Engineer: The target is the DUF982 domain-containing protein from Agaricicola taiwanensis.

Target sequence: MDTKPFRDVTLQTRQIGRYLVIADTVRALRFLTDEWPGEQTDERQAAELICREVLEGKEPPELARLALVHAAKASGVFIADDPRPRR

Starting antibody Fv: VH: EVQLLESGGGLVQPGGSLRLSCAASGFTIDDHNMAWVRQAPGKGLEWVSLLIKGFNKQYYADSVKGRFTISRDNSKNTLFLQMNRLRVEDTAVYFCVRRKFSSKDGSALWGRGTLVTVSS VL: DIQMTQSPSTLSASVGDRVTMTCRASQTIGNNVAWYQQKPGKAPKLLIYQASNLQSGIPSRFSGSGSGTEFTLTISSLQPDDVATYYCQQSRRLYTFGLGTKVEIK

In silico complex, binder last:
Amino acid sequence: MDTKPFRDVTLQTRQIGRYLVIADTVRALRFLTDEWPGEQTDERQAAELICREVLEGKEPPELARLALVHAAKASGVFIADDPRPRR
Amino acid sequence: EVQLLESGGGLVQPGGSLRLSCAASGFTIDDHNMAWVRQAPGKGLEWVSLLIKGFNKQYYADSVKGRFTISRDNSKNTLFLQMNRLRVEDTAVYFCVRRKFSSKDGSALWGRGTLVTVSS
Amino acid sequence: DIQMTQSPSTLSASVGDRVTMTCRASQTIGNNVAWYQQKPGKAPKLLIYQASNLQSGIPSRFSGSGSGTEFTLTISSLQPDDVATYYCQQSRRLYTFGLGTKVEIK
């Protein structure tokens, strides 16, 4: 299955030191539909639709990434720099 | 001071076209998600179209897809709804709506509406 | 499209009565329901979001409940100012409004 990967999006959760890393469209779609933090926004609606269009091959994966970032900002979810430079 | 004012409604025959305008004042229209919602006389509300800021995506209700186009002109701070191949069922008051930025921003801003009547 | 079926279409009650109205979704939508109040000649006003959260500035006599496919708006003690039409709206997949419940005072 082609998960339609994209450059990582790292979300800083409400728990200090906890991060959620999303790096493909399948994982983004699951987050948007099943794990969304309770606030309904137009950006989440659009991001879900865009992710489905990407998985259908109708849009590039970078659009799913952009839409996820916009949805996260609209819901007050902080986008962090990627902490992954080393383990 | 912050308001939306719709215009361009009127009487049109089936198959005709109209272009609705929504002039924004007190804020920059490009900074917000914008929508059109309609209400047939004596009937309920129906979502028509959504314009999402930031990535050029427009969404439409199935009843109008392919016939209506939402757009904006930032130089005029104005939202548009181009309505083609109009049907009697499109008869309604059309509201311009500024969508809230997040669920915590309170209520959306609505215009006063403009009446579109599609009749032979 | 997700359809929203509201009932009753008209509700008549006395000042002080507890009134309830319902909305059913054609498929499961979680808590993605809002309730709006609309008076003639006015734009709709948001009352409840995410099925049960009271919007800021709305009197506490309004409450919402439900999840999945079944949702209820309740006014615990009907006031004259509450005469209006009430709409549910799903937001799980774009947006769909119910046809409304018109609330009247006997």

Analyst: Every structure and binding outcome discussed here is a computational prediction, not a measurement.

Engineer: Binder residues are marked HC (heavy chain) or LC (light chain), each numbered sequentially. The first round pairs HC p.Ser102Glu with LC p.Arg92Gln. The serine has no stable target contact. The arginine forms a salt bridge with target Glu48 and a backbone hydrogen bond to Arg44, but sits near the positive charges of Arg44 and Arg52. What happens?

Analyst: The pair is computed to be unfavorable, so the starting design stays. HC Glu102 finds no partner, while LC Gln92 keeps the Arg44 bond and adds one to the target's Thr33 backbone. Losing the salt bridge may cost more than relieving the repulsion gains.

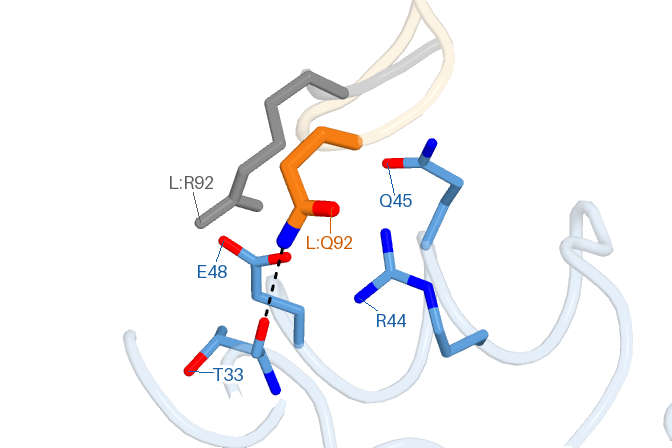
LC p.Arg92Gln, with the old side chain gray, the new one orange, and target Thr33, Arg44, Gln45 and Glu48 blue. Only one of the repeated predictions is pictured each time, with dashes for its possible hydrogen bonds; some don't hold up in repeat predictions, and the text doesn't count them.

Engineer: What about HC p.Ile52Gly with HC p.Phe55Lys? The isoleucine rests against target Asp42 and Ala46, and the phenylalanine covers Ile50, Leu66, Ala67 and His70.

Analyst: This is computed to be strongly unfavorable and is dropped. The binder cannot be placed reliably, so its new contacts are unknown. Removing two hydrophobic side chains and offering a charge to a largely nonpolar patch probably undermines the fit.

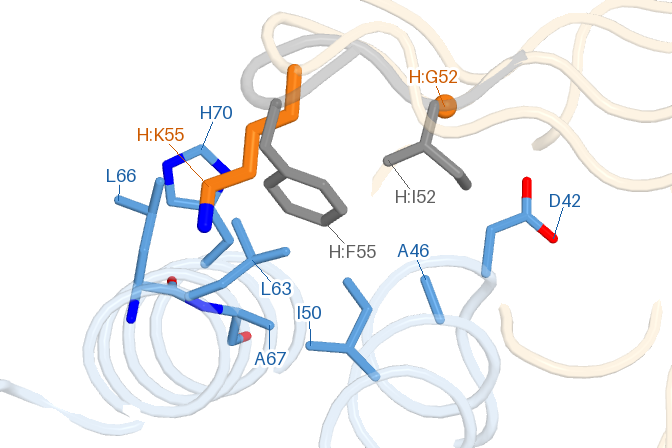
HC p.Ile52Gly and p.Phe55Lys, overlaid on the earlier pose, with target Asp42, Ala46, Ile50, Leu66, Ala67 and His70.

Engineer: Next come LC p.Gly30Arg and LC p.Asn32Trp. The glycine makes no lasting contact, and the asparagine touches and hydrogen-bonds to target Gln40.

Analyst: Together they are computed to be favorable, giving a new best design so far. LC Arg30 hydrogen-bonds to the target backbone at Thr33 and Trp36, and LC Trp32 lies against Trp36, Gln40 and Arg44. A long donor reaching the backbone and a broad ring covering more surface could both help, though their shares cannot be separated.

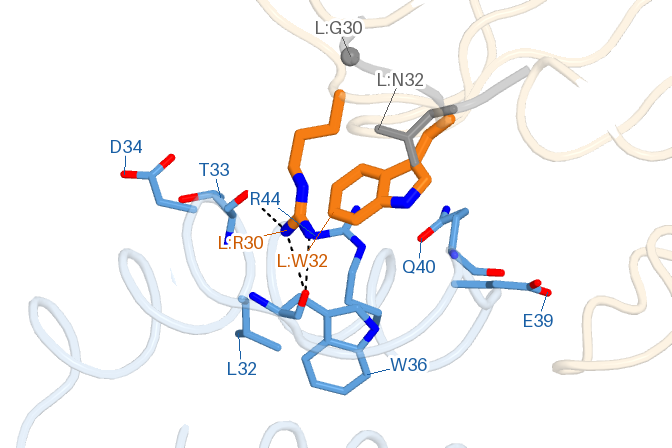
LC p.Gly30Arg and p.Asn32Trp beside target Thr33, Trp36, Gln40 and Arg44.

Engineer: How do HC p.Ser102Ala and LC p.Tyr95Phe fare? The serine now grazes target Glu39. The tyrosine hydrogen-bonds to target Asp42 and Gln45 and leans on the latter.

Analyst: They are computed to be neutral and are not kept. Neither new residue holds a steady contact. The tyrosine's bonds may add little net benefit, since water can also satisfy these polar partners.

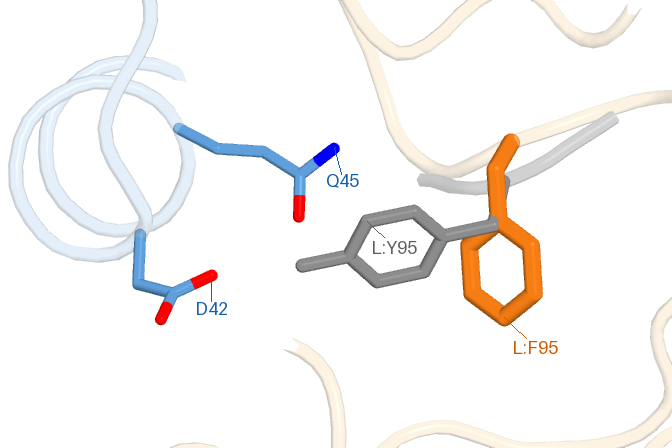
LC p.Tyr95Phe with target Asp42 and Gln45.

Engineer: And HC p.Phe101Asn alone, where the ring sits against target Gln40 and Thr41?

Analyst: That is also computed to be neutral, so phenylalanine stays. HC Asn101 only brushes target Glu43, LC Arg93 loses contact with target Leu49 and Arg52, and LC Tyr95 loses its Gln45 bond. The contacts do not explain why these losses are tolerated.

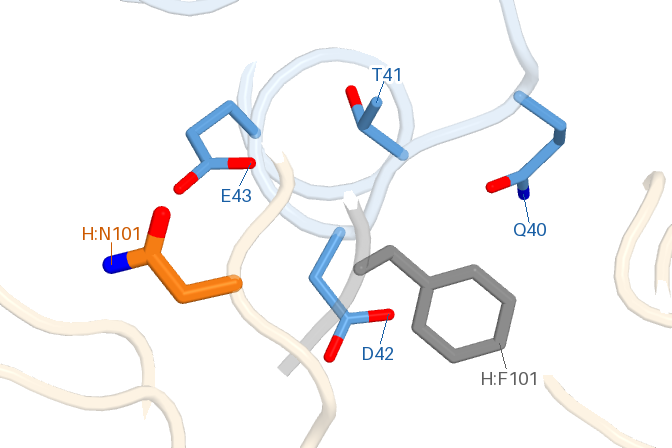
HC p.Phe101Asn with target Gln40, Thr41, Asp42 and Glu43.

Engineer: The next round combines HC p.Phe55Trp and LC p.Ser91Asn. The phenylalanine covers target Ile50, Leu63, Leu66, Ala67 and His70. The serine touches target Gln40, and its backbone bonds to Gln40 and Gln45.

Analyst: The effect is computed to be neutral, and neither is adopted. HC Trp55 covers the same patch, suggesting that a larger ring fits without adding much. LC Asn91 retains only the Gln40 bond, and LC Arg30 and LC Trp32 lose contacts with target Trp36.

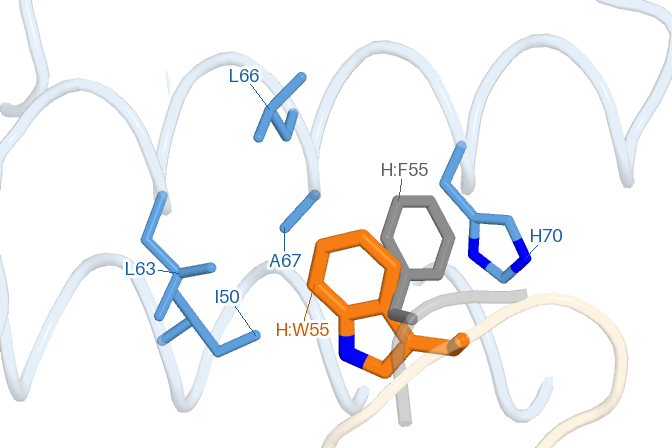
HC p.Phe55Trp, with the old binder overlaid on the new pose, near target Ile50, Leu63, Leu66, Ala67 and His70.

Engineer: What does LC p.Ser91Asn do by itself, starting from those same Gln40 and Gln45 contacts?

Analyst: It is computed to be neutral, so serine remains. The backbone bond to target Gln40 survives, the one to Gln45 goes, and LC Arg92 settles against target Glu48. A backbone contact can plausibly tolerate this modest side-chain change.

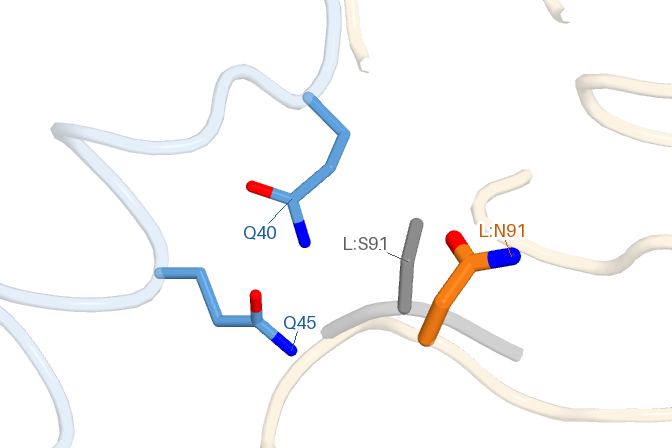
LC p.Ser91Asn with target Gln40 and Gln45.

Engineer: Now HC p.Phe55Tyr, on that same nonpolar patch, comes with LC p.Arg93Gly. The arginine lies against target Leu49 and the like-charged Arg52.

Analyst: This round is computed to be favorable, and both replacements carry forward. HC Tyr55 contacts target Ala46, Ile50, Leu63 and Ala67 and hydrogen-bonds to His70. LC Gly93 takes over a backbone bond to target Gln45 from LC Leu94. The gain could come from the added hydroxyl, reduced repulsion or glycine's backbone freedom.

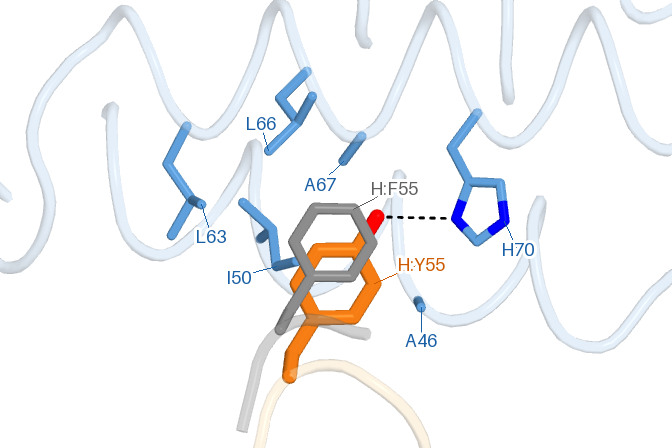
HC p.Phe55Tyr among target Ala46, Ile50, Leu63, Leu66, Ala67 and His70.

Engineer: What of HC p.Lys57Tyr with LC p.Leu94Met? The lysine touches target Ile50 and forms salt bridges with Glu53 and Glu59, while the leucine rests on target Leu49.

Analyst: The combination is computed to be neutral and is set aside. HC Tyr57 lies against target Ala46 and Ile50, and LC Met94 skims Gln45 and Leu49. That packing, with new hydrogen bonds from HC Asn33 to target Asp42 and Glu43, may offset the lost salt bridges.

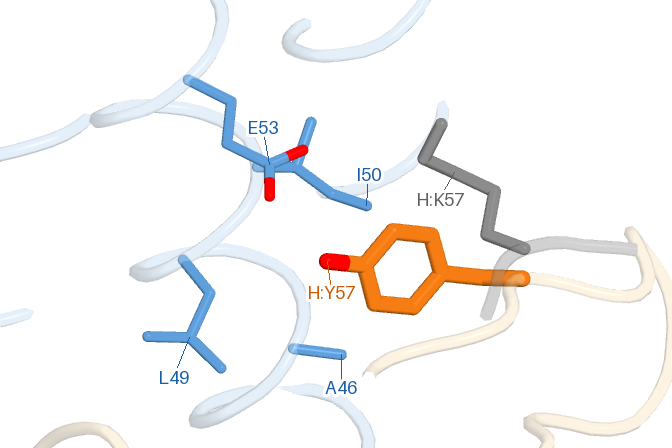
HC p.Lys57Tyr, with the old binder overlaid on the new pose, near target Ala46, Leu49, Ile50 and Glu53.

Engineer: The same salt-bridging lysine changes in HC p.Lys57Glu, alongside LC p.Thr28Val at a site without stable contact. What is the result?

Analyst: It is computed to be strongly unfavorable, and both are discarded. The binder shifts, HC Glu57 only grazes target His70, and HC Tyr55 loses target Ala46 and Ile50. LC Val28 still has no partner. Repulsion from target Glu53 and Glu59 is the likely cause, since losing the salt bridges was tolerated with uncharged tyrosine.

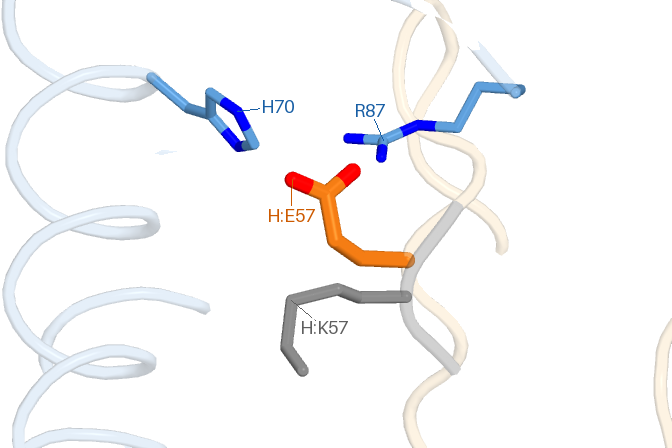
HC p.Lys57Glu, with the old binder overlaid on the new pose, and target His70 and Arg87.

Engineer: Next are HC p.Tyr59Thr and LC p.Arg30Leu. The tyrosine lies on target Leu49 and Glu53, hydrogen-bonding to the latter. The arginine bonds to the target backbone at Thr33 and Trp36 and leans on Trp36.

Analyst: These are computed to be unfavorable by a wide margin, so neither stays. HC Thr59 has no steady contact, and LC Leu30 merely brushes target Thr33 and Asp34. Threonine seems too short, and leucine's side chain cannot donate hydrogen bonds. Either loss could dominate.

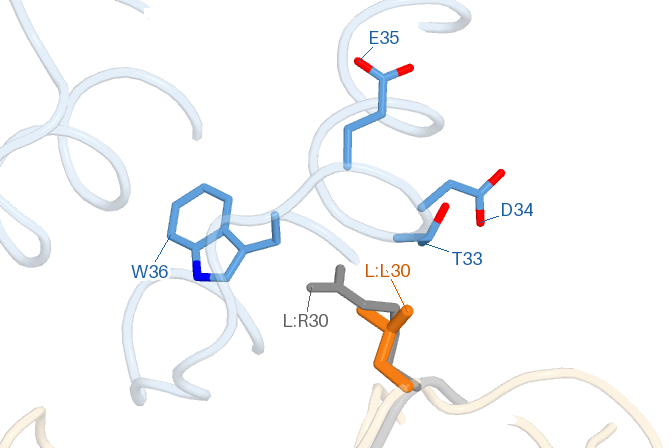
LC p.Arg30Leu with target Thr33, Asp34, Glu35 and Trp36.

Engineer: And HC p.Arg99Ser? The arginine forms a salt bridge with target Asp42 in the starting design, but hardly touches it in the best design so far.

Analyst: The replacement is computed to be favorable and is kept. HC Ser99 also makes only glancing contact, but HC Asn33 gains backbone-mediated hydrogen bonds with target Asp42, and HC Lys53 settles against target Glu43. Removing an underused, bulky side chain may let neighboring loops fit more closely.

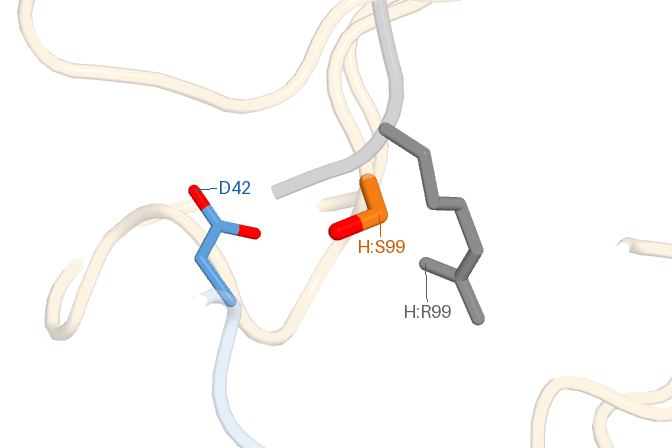
HC p.Arg99Ser with target Asp42.

Engineer: What about LC p.Gly93Ser, where the glycine's backbone bonds to target Gln45?

Analyst: Serine is computed to be unfavorable, so glycine stays. LC Ser93 loses that bond and just grazes target Glu48. The bonds from LC Arg92 to target Gln40 and from HC Ser102 to target Asp42 also disappear. This loop probably prefers a shape that glycine adopts more easily.

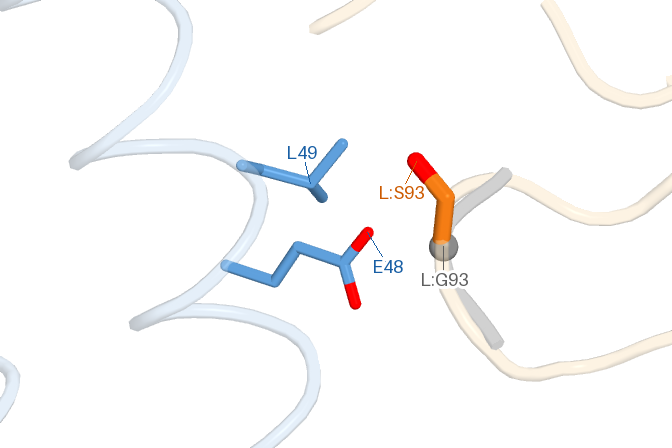
LC p.Gly93Ser with target Glu48 and Leu49.

Engineer: HC p.Ile29Leu and HC p.Gly54Asp both replace residues with no lasting target contact. How do they do?

Analyst: They are computed to be favorable and join the best design so far. HC Leu29 still has no partner, HC Asp54 lightly touches target His70, and LC Tyr95 gains a hydrogen bond to target Gln45. These contacts do not clearly explain the gain, which may reflect loop shape.

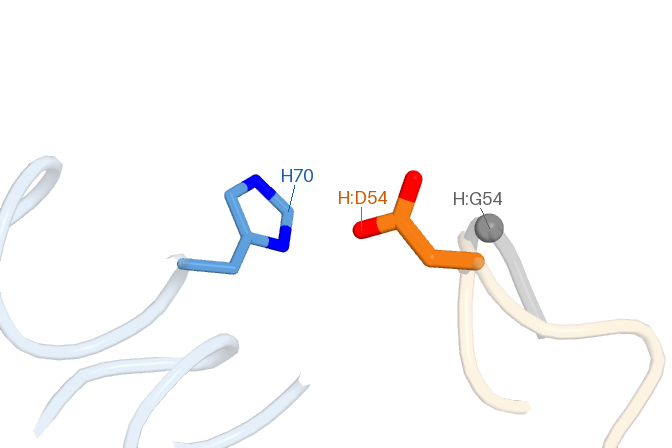
HC p.Gly54Asp with target His70.

Engineer: Then comes HC p.Leu50Gly with HC p.Tyr59Arg. The leucine skims target Gln45 and Leu49, and the tyrosine still contacts Leu49 and bonds to Glu53.

Analyst: The pair is computed to be strongly unfavorable and is dropped. HC Gly50 loses contact, and HC Arg59 keeps target Leu49 but forms no salt bridge with Glu53. HC Asn33 loses its bonds to target Asp42 and Gln45. Glycine may remove structural support, while arginine may be unable to mimic the ring's fit.

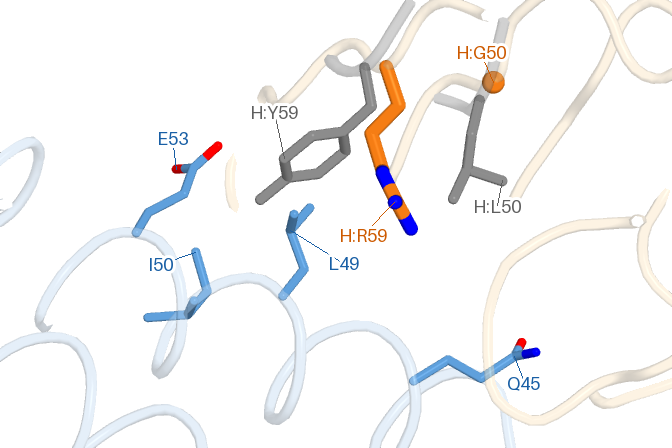
HC p.Leu50Gly and p.Tyr59Arg with target Gln45, Leu49, Ile50 and Glu53.

Engineer: What happens with LC p.Ser91Arg, where the serine's backbone bonds to target Gln40?

Analyst: Arginine is computed to be unfavorable, so serine is retained. The Gln40 bond persists, but HC Asn33 loses its bonds to target Asp42, and HC Lys53 no longer rests against target Glu43. Since asparagine is tolerated, the extra length or charge may disturb the heavy-chain loops.

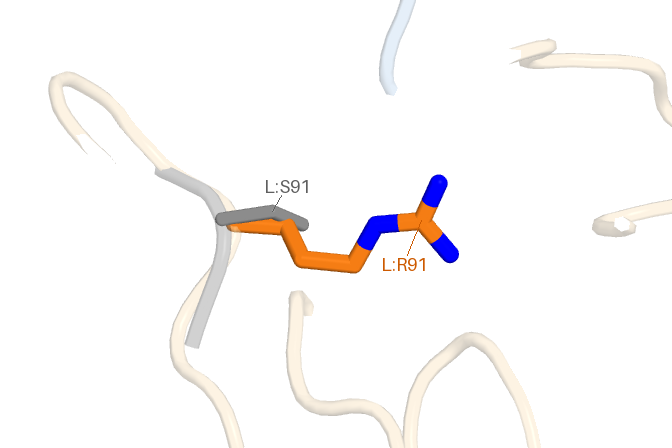
LC p.Ser91Arg, with no target residue close enough to be drawn.

Engineer: Which design is best overall?

Analyst: It carries HC p.Ile29Leu, p.Gly54Asp, p.Phe55Tyr and p.Arg99Ser, plus LC p.Gly30Arg, p.Asn32Trp and p.Arg93Gly. Against the start, it is computed to be strongly favorable, with a confidently predicted interface.

Its sequence is: VH: EVQLLESGGGLVQPGGSLRLSCAASGFTLDDHNMAWVRQAPGKGLEWVSLLIKDYNKQYYADSVKGRFTISRDNSKNTLFLQMNRLRVEDTAVYFCVRSKFSSKDGSALWGRGTLVTVSS VL: DIQMTQSPSTLSASVGDRVTMTCRASQTIRNWVAWYQQKPGKAPKLLIYQASNLQSGIPSRFSGSGSGTEFTLTISSLQPDDVATYYCQQSRGLYTFGLGTKVEIK

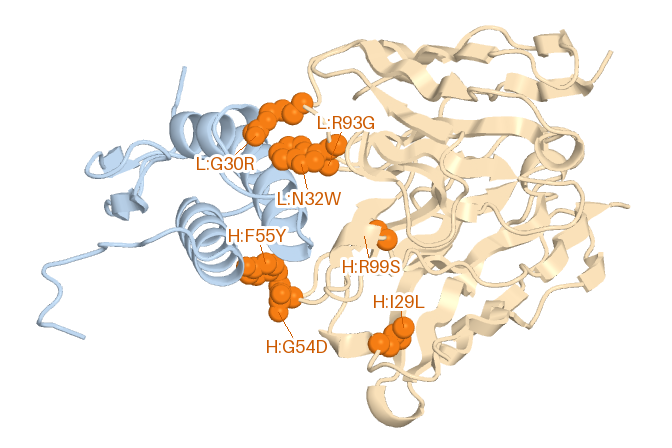
The final complex, with the target pale blue, the binder pale orange and side chains that differ from the start as orange spheres.

Engineer: So what does this target want from a binder?

Analyst: The predictions favor an aromatic ring at HC 55 over the target's Ile50 and Ala67 patch, with tyrosine also bonding to His70. Nearby, they favor HC Tyr59 against target Leu49 and Glu53, and lysine or possibly tyrosine at HC 57. A small residue at HC 99 appears to help HC Asn33 engage target Asp42.

On the light chain, they favor a long hydrogen-bond donor at LC 30 and a broad ring at LC 32, around target Thr33, Trp36 and Gln40. LC Arg92 pairs with target Glu48, and flexible LC Gly93 reaches target Gln45.

They argue against an acid at HC 57, arginine at LC 91 and serine at LC 93. Lysine at HC 55, glycine at HC 50 or 52, and losing HC Tyr59 or LC Arg30 also look costly, though these, like the acid, appear only in paired replacements, so their individual effects remain uncertain.